Student: A tyrosine stands out in a loop of our target, UDP-N-acetylenolpyruvoylglucosamine reductase from Actinomycetes. Its sequence is: MDSPGSSESGTGLRVDTTGCAVDDLVYCGAVQVAADSAEPWDGIVERAVTEGWLGVEALSGLPGSIADVTLANASAYGQSVSDAVVSVRTWDRSVDRQRTFAAVECGFGPGTSRFTERLADGSRRYDVREVTLLLKQGDLTAPIRDDALAARLGITSGQRVPLARVRRAVLGD

The starting minibinder is: MPRESFTEEERELLEEASQEKRLVEEQGNEELYREMLKIYNAILFSRKFGGPISPRVKERFEKLSRKIRERQ

The predicted pose of the binder on its target:
Amino acid sequence: MDSPGSSESGTGLRVDTTGCAVDDLVYCGAVQVAADSAEPWDGIVERAVTEGWLGVEALSGLPGSIADVTLANASAYGQSVSDAVVSVRTWDRSVDRQRTFAAVECGFGPGTSRFTERLADGSRRYDVREVTLLLKQGDLTAPIRDDALAARLGITSGQRVPLARVRRAVLGD
Amino acid sequence: MPRESFTEEERELLEEASQEKRLVEEQGNEELYREMLKIYNAILFSRKFGGPISPRVKERFEKLSRKIRERQ
Repeated sequence: MDSPGSSESGTGLRVDTTGCAVDDLVYCGAVQVAADSAEPWDGIVERAVTEGWLGVEALSGLPGSIADVTLANASAYGQSVSDAVVSVRTWDRSVDRQRTFAAVECGFGPGTSRFTERLADGSRRYDVREVTLLLKQGDLTAPIRDDALAARLGITSGQRVPLARVRRAVLGD
Repeated sequence: MPRESFTEEERELLEEASQEKRLVEEQGNEELYREMLKIYNAILFSRKFGGPISPRVKERFEKLSRKIRERQ
């Protein structure tokens, strides 16, 4: 069996390091990551930890695809998928056309989004095709304010740690 | 969630950008749509990381909005 991990999860991501959308240097510390709906979520998190993309490391180990975690606005340890999402491209089956929703249009709330809507026949109205994330780059987390995560890491609230340390702590259950 | 971190000016700008994005999407103009999405993302990025919205982003939004409306 060949070396694991080098071309499996996270390799189908479209990464745009020109995330300086209008060439403002203030923006150059972020990366835009577009993923097809079926992309495994934990593969994206693994890639993010490896590459130094902040904001999803505490969402390590969640099952399902990026579409699944986006639809449910999966949350853990003070992080939510919705905090990283900037747009969701869908096929709207009620009108048979593509519709792309900016993050503010997605109706994100605890455990929910507009993508949970079903048609009269019980099928989902929106077929998620692509999710685009925007993630800050860096070696350390944002200050950790979640008590359960801080306890799991053995740190004081407000401290910052390497992304990989968060991932190991979360997965070590 | 990001709602509480936006100033009133920033919230208005995001709402305007969202409206313009929808108009361009309905027109089917892929190039203008991609440009508007880039601007929307830049506004969101500035706020998500606690910085002010760059004057260059605002300037480009205003120019693009005029272009979109002039095509109506």

Tutor: That is the target's Tyr27. Every structure and outcome here is a model's prediction, untested by experiment. Each round mutates the best design so far and is compared with it.

Student: Do L44A and K48P, in the binder's second helix, send binding up, down or leave it flat?

Tutor: Down, in the prediction. Neither design docks reliably, so contacts offer no explanation, though proline often disrupts helices. We keep the original.

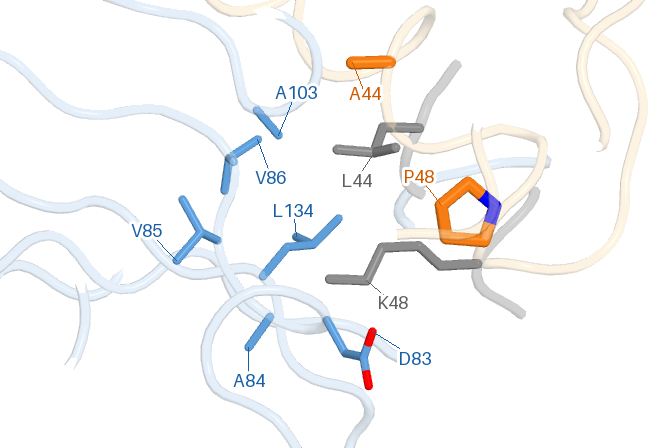
L44A and K48P near the target's Asp83, Val86 and Leu134, with old side chains gray, new ones orange and target residues blue. Only one of the repeated predictions is pictured each time, with dashes for its possible hydrogen bonds; the text follows the consensus of the predictions, so the two can differ.

Student: Do Y33F and F45W, in the same helix, improve or spoil binding?

Tutor: They are predicted to improve it, and both stay. The binder now finds a definite position, with Phe33 against the target's Thr100 and Trp45 against its Tyr27, Ala30 and Leu134. Burying these rings plausibly anchors the helix, though neither can take sole credit.

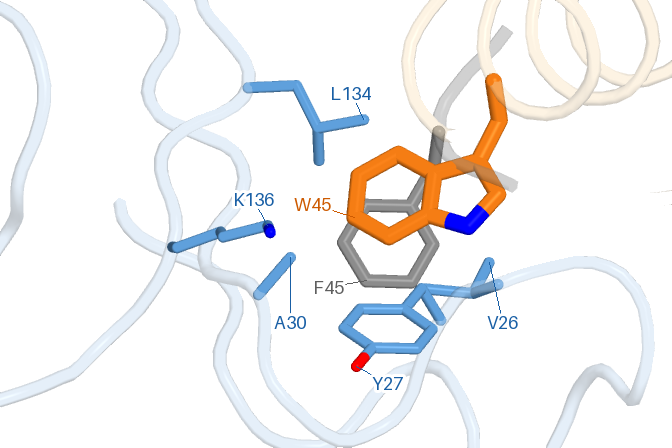
F45W beside the target's Tyr27, Ala30 and Leu134.

Student: After E30D and L37H, does the binder attach better?

Tutor: No, it is expected to attach far less well, so both are dropped. The binder's Glu30 had no lasting contact and its Leu37 only grazed the target's Thr100, which hardly explains why docking becomes uncertain.

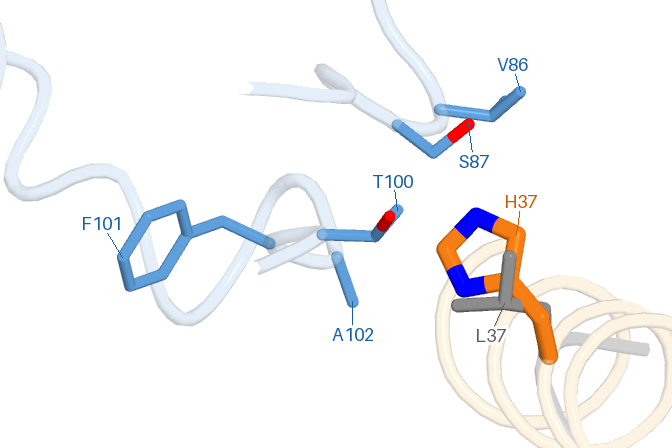
L37H, overlaid on the earlier pose, near the target's Val86, Ser87 and Thr100.

Student: With E15L, R22E, N41A and F49Y, is binding tightened or loosened?

Tutor: Tightened, as modelled, and all four carry forward. In the first helix, Arg22 had no stable partner, whereas Glu22 forms a salt bridge with the target's Arg99, so charge matching may help. Leu15 makes no lasting contact, Ala41 touches the target's Val86 more lightly than asparagine did, and Tyr49 keeps phenylalanine's contact with its Lys136. The gain comes despite lost salt bridges to the target's Asp23 and Asp24.

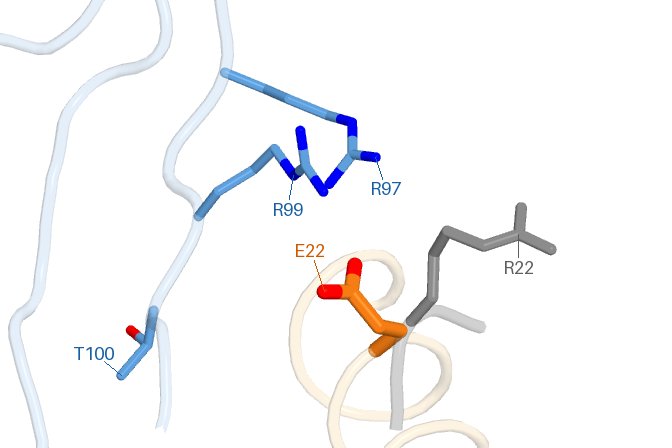
R22E near the target's Arg97, Arg99 and Thr100.

Student: Do F6L, A41F and R60W improve recognition?

Tutor: No, predicted recognition worsens, and we discard them. The binder's loop residue 6 loses its hold on the target's Val104. Phe41 presses against the target's Tyr27, Gln32 and Val86, possibly crowding a spot alanine fitted. Trp60, in the third helix, finds no partner, like the arginine before it.

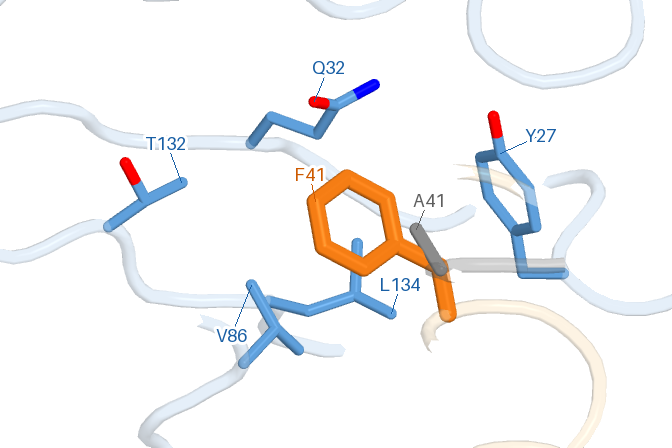
A41F among the target's Tyr27, Gln32 and Val86.

Student: How does the F33W and L37F variant fare?

Tutor: Far worse, computationally, with no dependable docking, so it is set aside. Both positions faced the target's Thr100, and there may be too little room for two larger side chains.

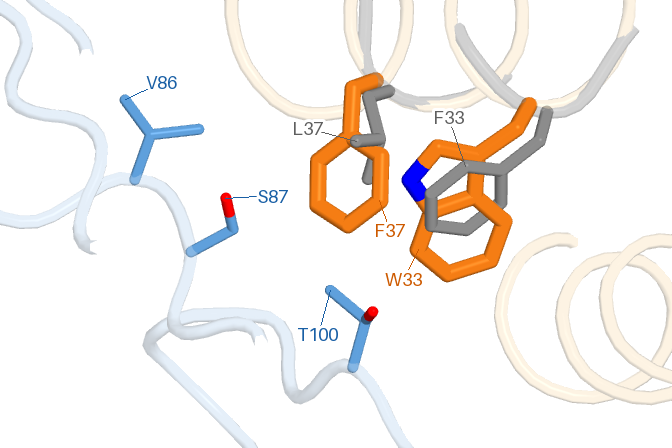
F33W and L37F near the target's Val86, Ser87 and Thr100.

Student: Up, down or flat for E30Y, W45I, R56Y and R60K?

Tutor: Sharply down in the model, and none is kept. The binder loses its defined position. Trp45 covered the target's Tyr27, Gly29, Ala30 and Leu134 to Lys136, a surface isoleucine probably cannot span. The other three positions made little or no contact, but may contribute.

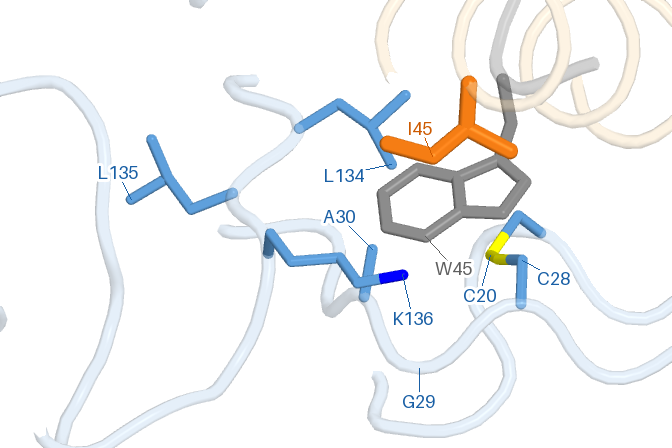
W45I near the target's Gly29, Ala30, Leu134 and Lys136.

Student: Do E26D, Y40W and V57H help or spoil binding?

Tutor: They are predicted to spoil it, so we leave them. The contacts don't show why. Asp26 turns a faint touch on the target's Arg97 into a salt bridge, Trp40 reaches its Val104 as well as Ala102, and His57 trades a brush with its Tyr27 for Leu25. Extra contacts need not mean a better fit.

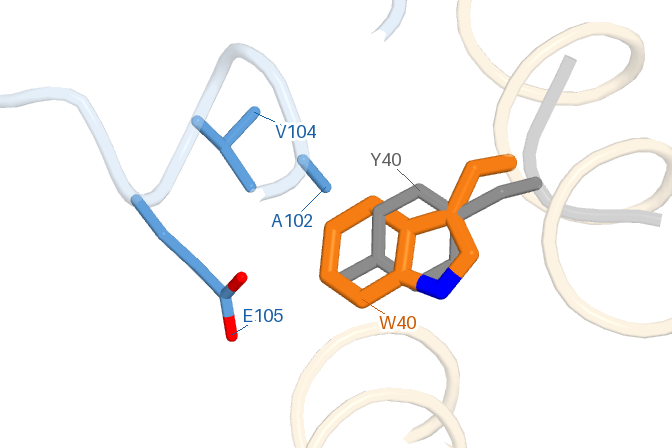
Y40W beside the target's Ala102 and Val104.

Student: Does the binder attach better after L37E, L44Y and S54R?

Tutor: No, about as before in the prediction, and they are not adopted. Glu37 gains hydrogen bonds to the target's Ser87 and Thr132 but sits near its like-charged Glu130. Tyr44 keeps leucine's contact with the target's Val86 and adds backbone hydrogen bonds to its Ala103 and Val104. Arg54, in a loop, leans more firmly on its Tyr27. Repulsion, including that between the binder's Arg34 and target arginines, may cancel these gains.

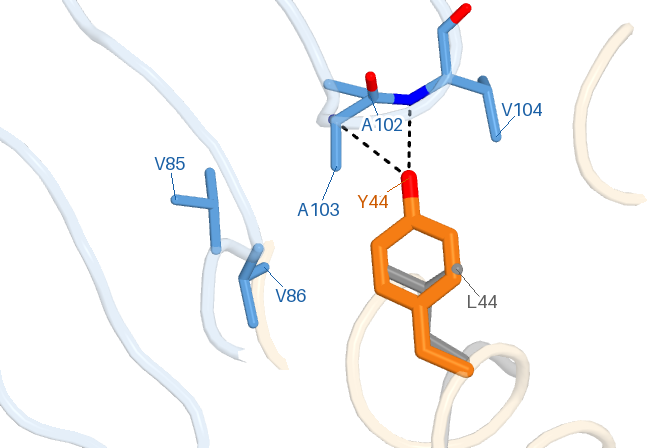
L44Y near the target's Val86, Ala103 and Val104.

Student: Tightened or loosened with F33G, Y49D and V57K?

Tutor: Greatly loosened, by the look of the prediction, so all are rejected. No reliable placement survives. The rings that met the target's Thr100 and Lys136 are gone, glycine can weaken a helix, and a charge replaces the valine near its Tyr27. Any of these could matter.

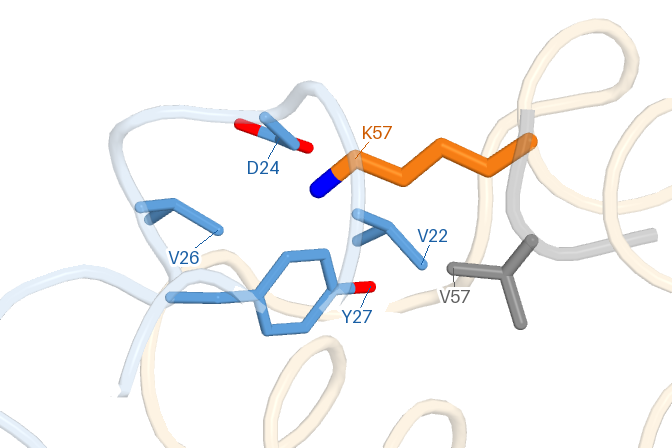
V57K, overlaid on the earlier pose, near the target's Val22, Asp24 and Tyr27.

Student: Do M1I, L37Y, R56Y and V57I improve recognition?

Tutor: No, modelled recognition is much worse, docking is uncertain, and none stays. The old residues touched the target lightly at most. As in the phenylalanine round, a six-membered ring at binder position 37 may crowd the target's Ser87 and Thr100, though R56Y also recurs from an earlier large loss.

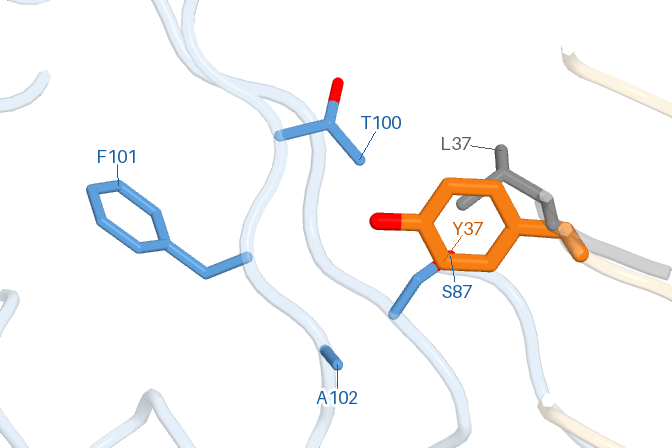
L37Y near the target's Ser87 and Thr100.

Student: How do S46G and I53V fare?

Tutor: About equally, as computed, so the best design so far stands. Gly46 gives up serine's faint touch on the target's Tyr27, and loop position 53 has no lasting contact either way. Little seems to be at stake.

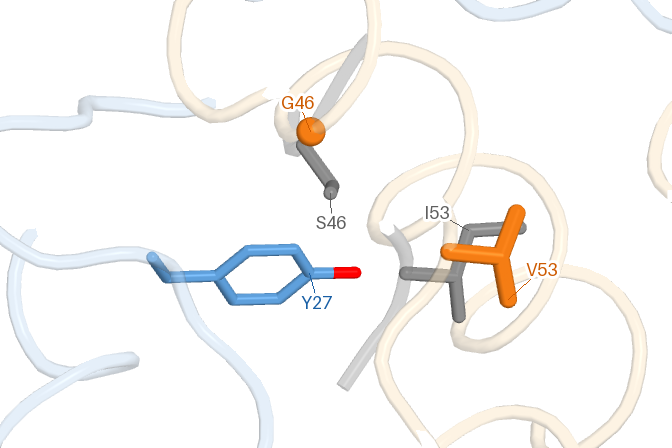
S46G and I53V with the target's Tyr27.

Student: Up, down or flat for K21D, E25Q and S46G?

Tutor: Down, the model says, and they are dropped. In the first helix, Asp21 loses lysine's salt bridge to the target's Glu105 and its bond to the Thr100 backbone. Gln25 keeps its own backbone bond but loses glutamate's hydrogen bonds to the target's Gln98 and Thr100 side chains. Since S46G seemed harmless before, these polar losses are the likelier cause.

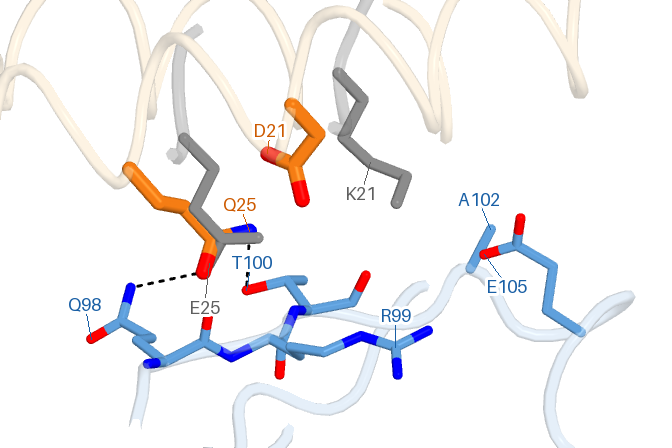
K21D and E25Q near the target's Gln98, Thr100 and Glu105.

Student: Do E4K, L37H and K38N improve or spoil binding?

Tutor: They improve predicted binding, and all are kept. His37 hydrogen-bonds to the target's Gln32 and rests on its Val86, where leucine only skimmed Ser87 and Thr100. Asn38 newly brushes that glutamine, while loop residue 4 stays unengaged. The binder's Tyr40 also gains backbone bonds to the target's Ala103 and Val104. L37H accompanied a large loss earlier, so its value may depend on its surroundings.

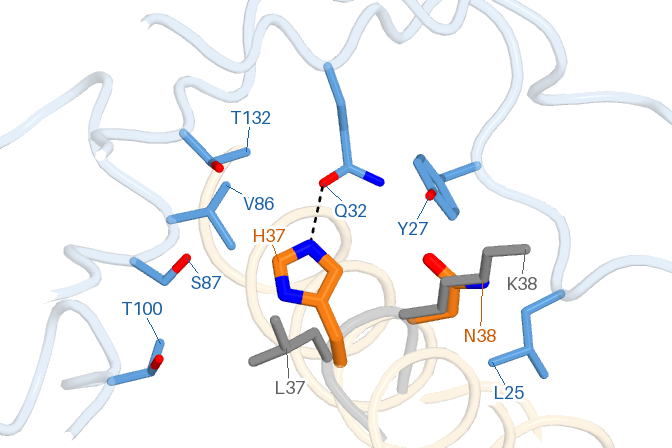
L37H and K38N near the target's Tyr27, Gln32 and Val86.

Student: After P2I and W45F, does it attach better?

Tutor: Yes, it is expected to, and both carry forward. Loop position 2 has no stable contact either way. Phe45, the original residue, keeps tryptophan's contacts with the target's Gly29, Ala30, Leu134 and Lys136, exchanging Tyr27 for Cys28. The smaller ring may seat the helix better, as the binder's Glu35 and Asn38 now meet the target's Val22 and Cys20, respectively.

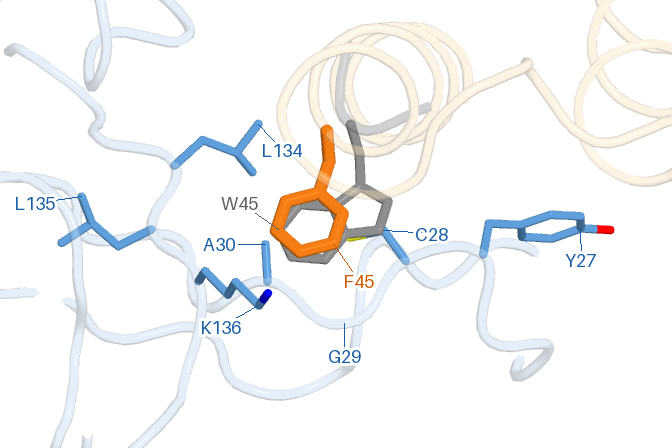
W45F among the target's Cys28, Gly29, Ala30, Leu134 and Lys136.

Student: Tightened or loosened with L14F, Q19E and S46A?

Tutor: Much loosened, in the prediction, so none is retained. Phe14 only grazes the target's Val104, as leucine did, Glu19 stays unengaged, and Ala46 newly presses on its Tyr27. The binder shifts, and its Leu15 and Glu35 lose their contacts with the target's Val104 and Val22.

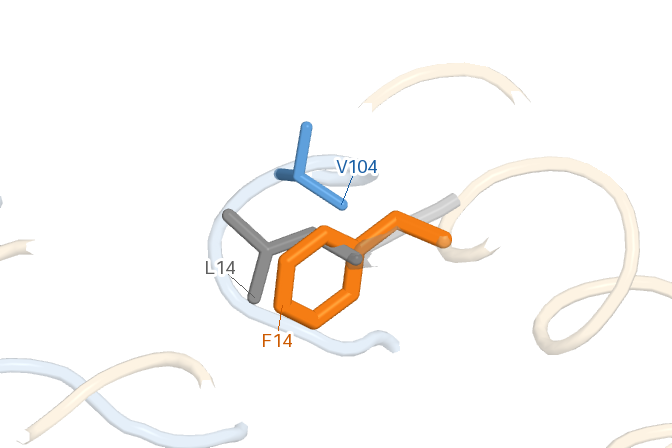
L14F beside the target's Val104.

Student: Do L13I and S46A improve recognition?

Tutor: No, computed recognition is far worse, and both are discarded. Position 13 has no lasting contact, and Ala46 just brushes the target's Tyr27. The binder's Leu15 and Ile39 come away from the target's Val104 and Val22. S46A is common to both these losses, but it never appears alone, and so light a contact explains little.

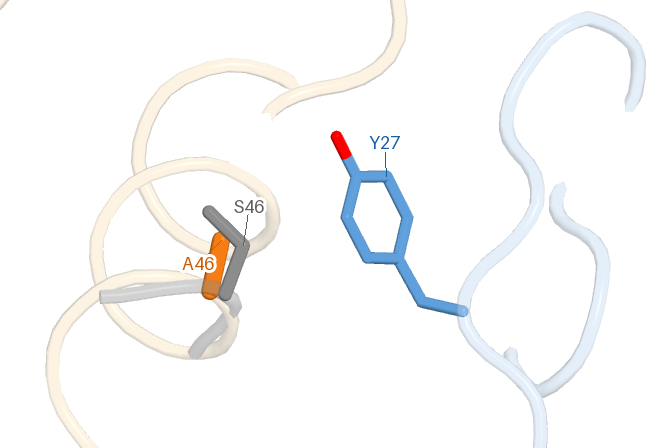
S46A beside the target's Tyr27.

Student: Which design comes out best overall?

Tutor: The one from the P2I and W45F round, with a confidently modelled interface and far better predicted binding than the start: MIRKSFTEEERELLLEASQEKELVEEQGNEELFREMHNIYAAILFSRKYGGPISPRVKERFEKLSRKIRERQ

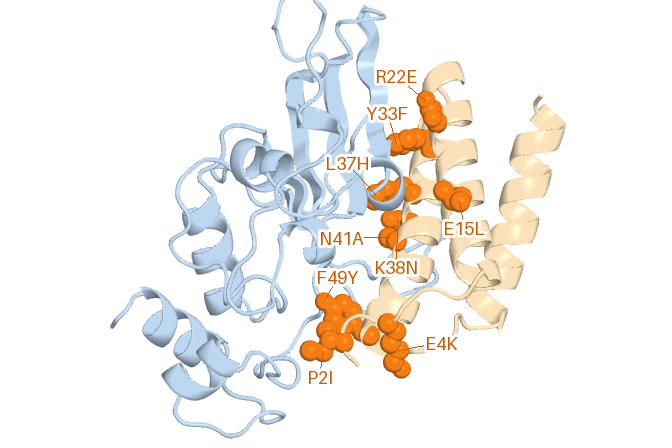
The final complex, with the target pale blue, the binder pale orange and side chains that differ from the start as orange spheres.

Student: So what does this target want from a binder?

Tutor: The predictions favor a closely fitted second helix. Phe33 rests on the target's Thr100, and an aromatic at 45, preferably phenylalanine, covers its Cys28 to Ala30 and Leu134. Tyr40 and Leu44 meet its Val86, Tyr49 meets its Lys136, and small residues sit at 41 and 42. Polar His37 and Asn38 hydrogen-bond to its Gln32.

On the first helix they favor acids: Glu22 and Glu26 pair with the target's Arg99 and Arg97, and Glu25 bonds to its Gln98 and Thr100. The third helix's Arg56, Val57 and Arg60 gather around the target's Tyr27, with Arg60 also pairing with its Asp23.

They disfavor stripping the rings from 33, 45 or 49, putting phenylalanine or tyrosine at 37, enlarging 33 or 41, and alanine at 46. Every mutation came with others, so each preference remains an inference.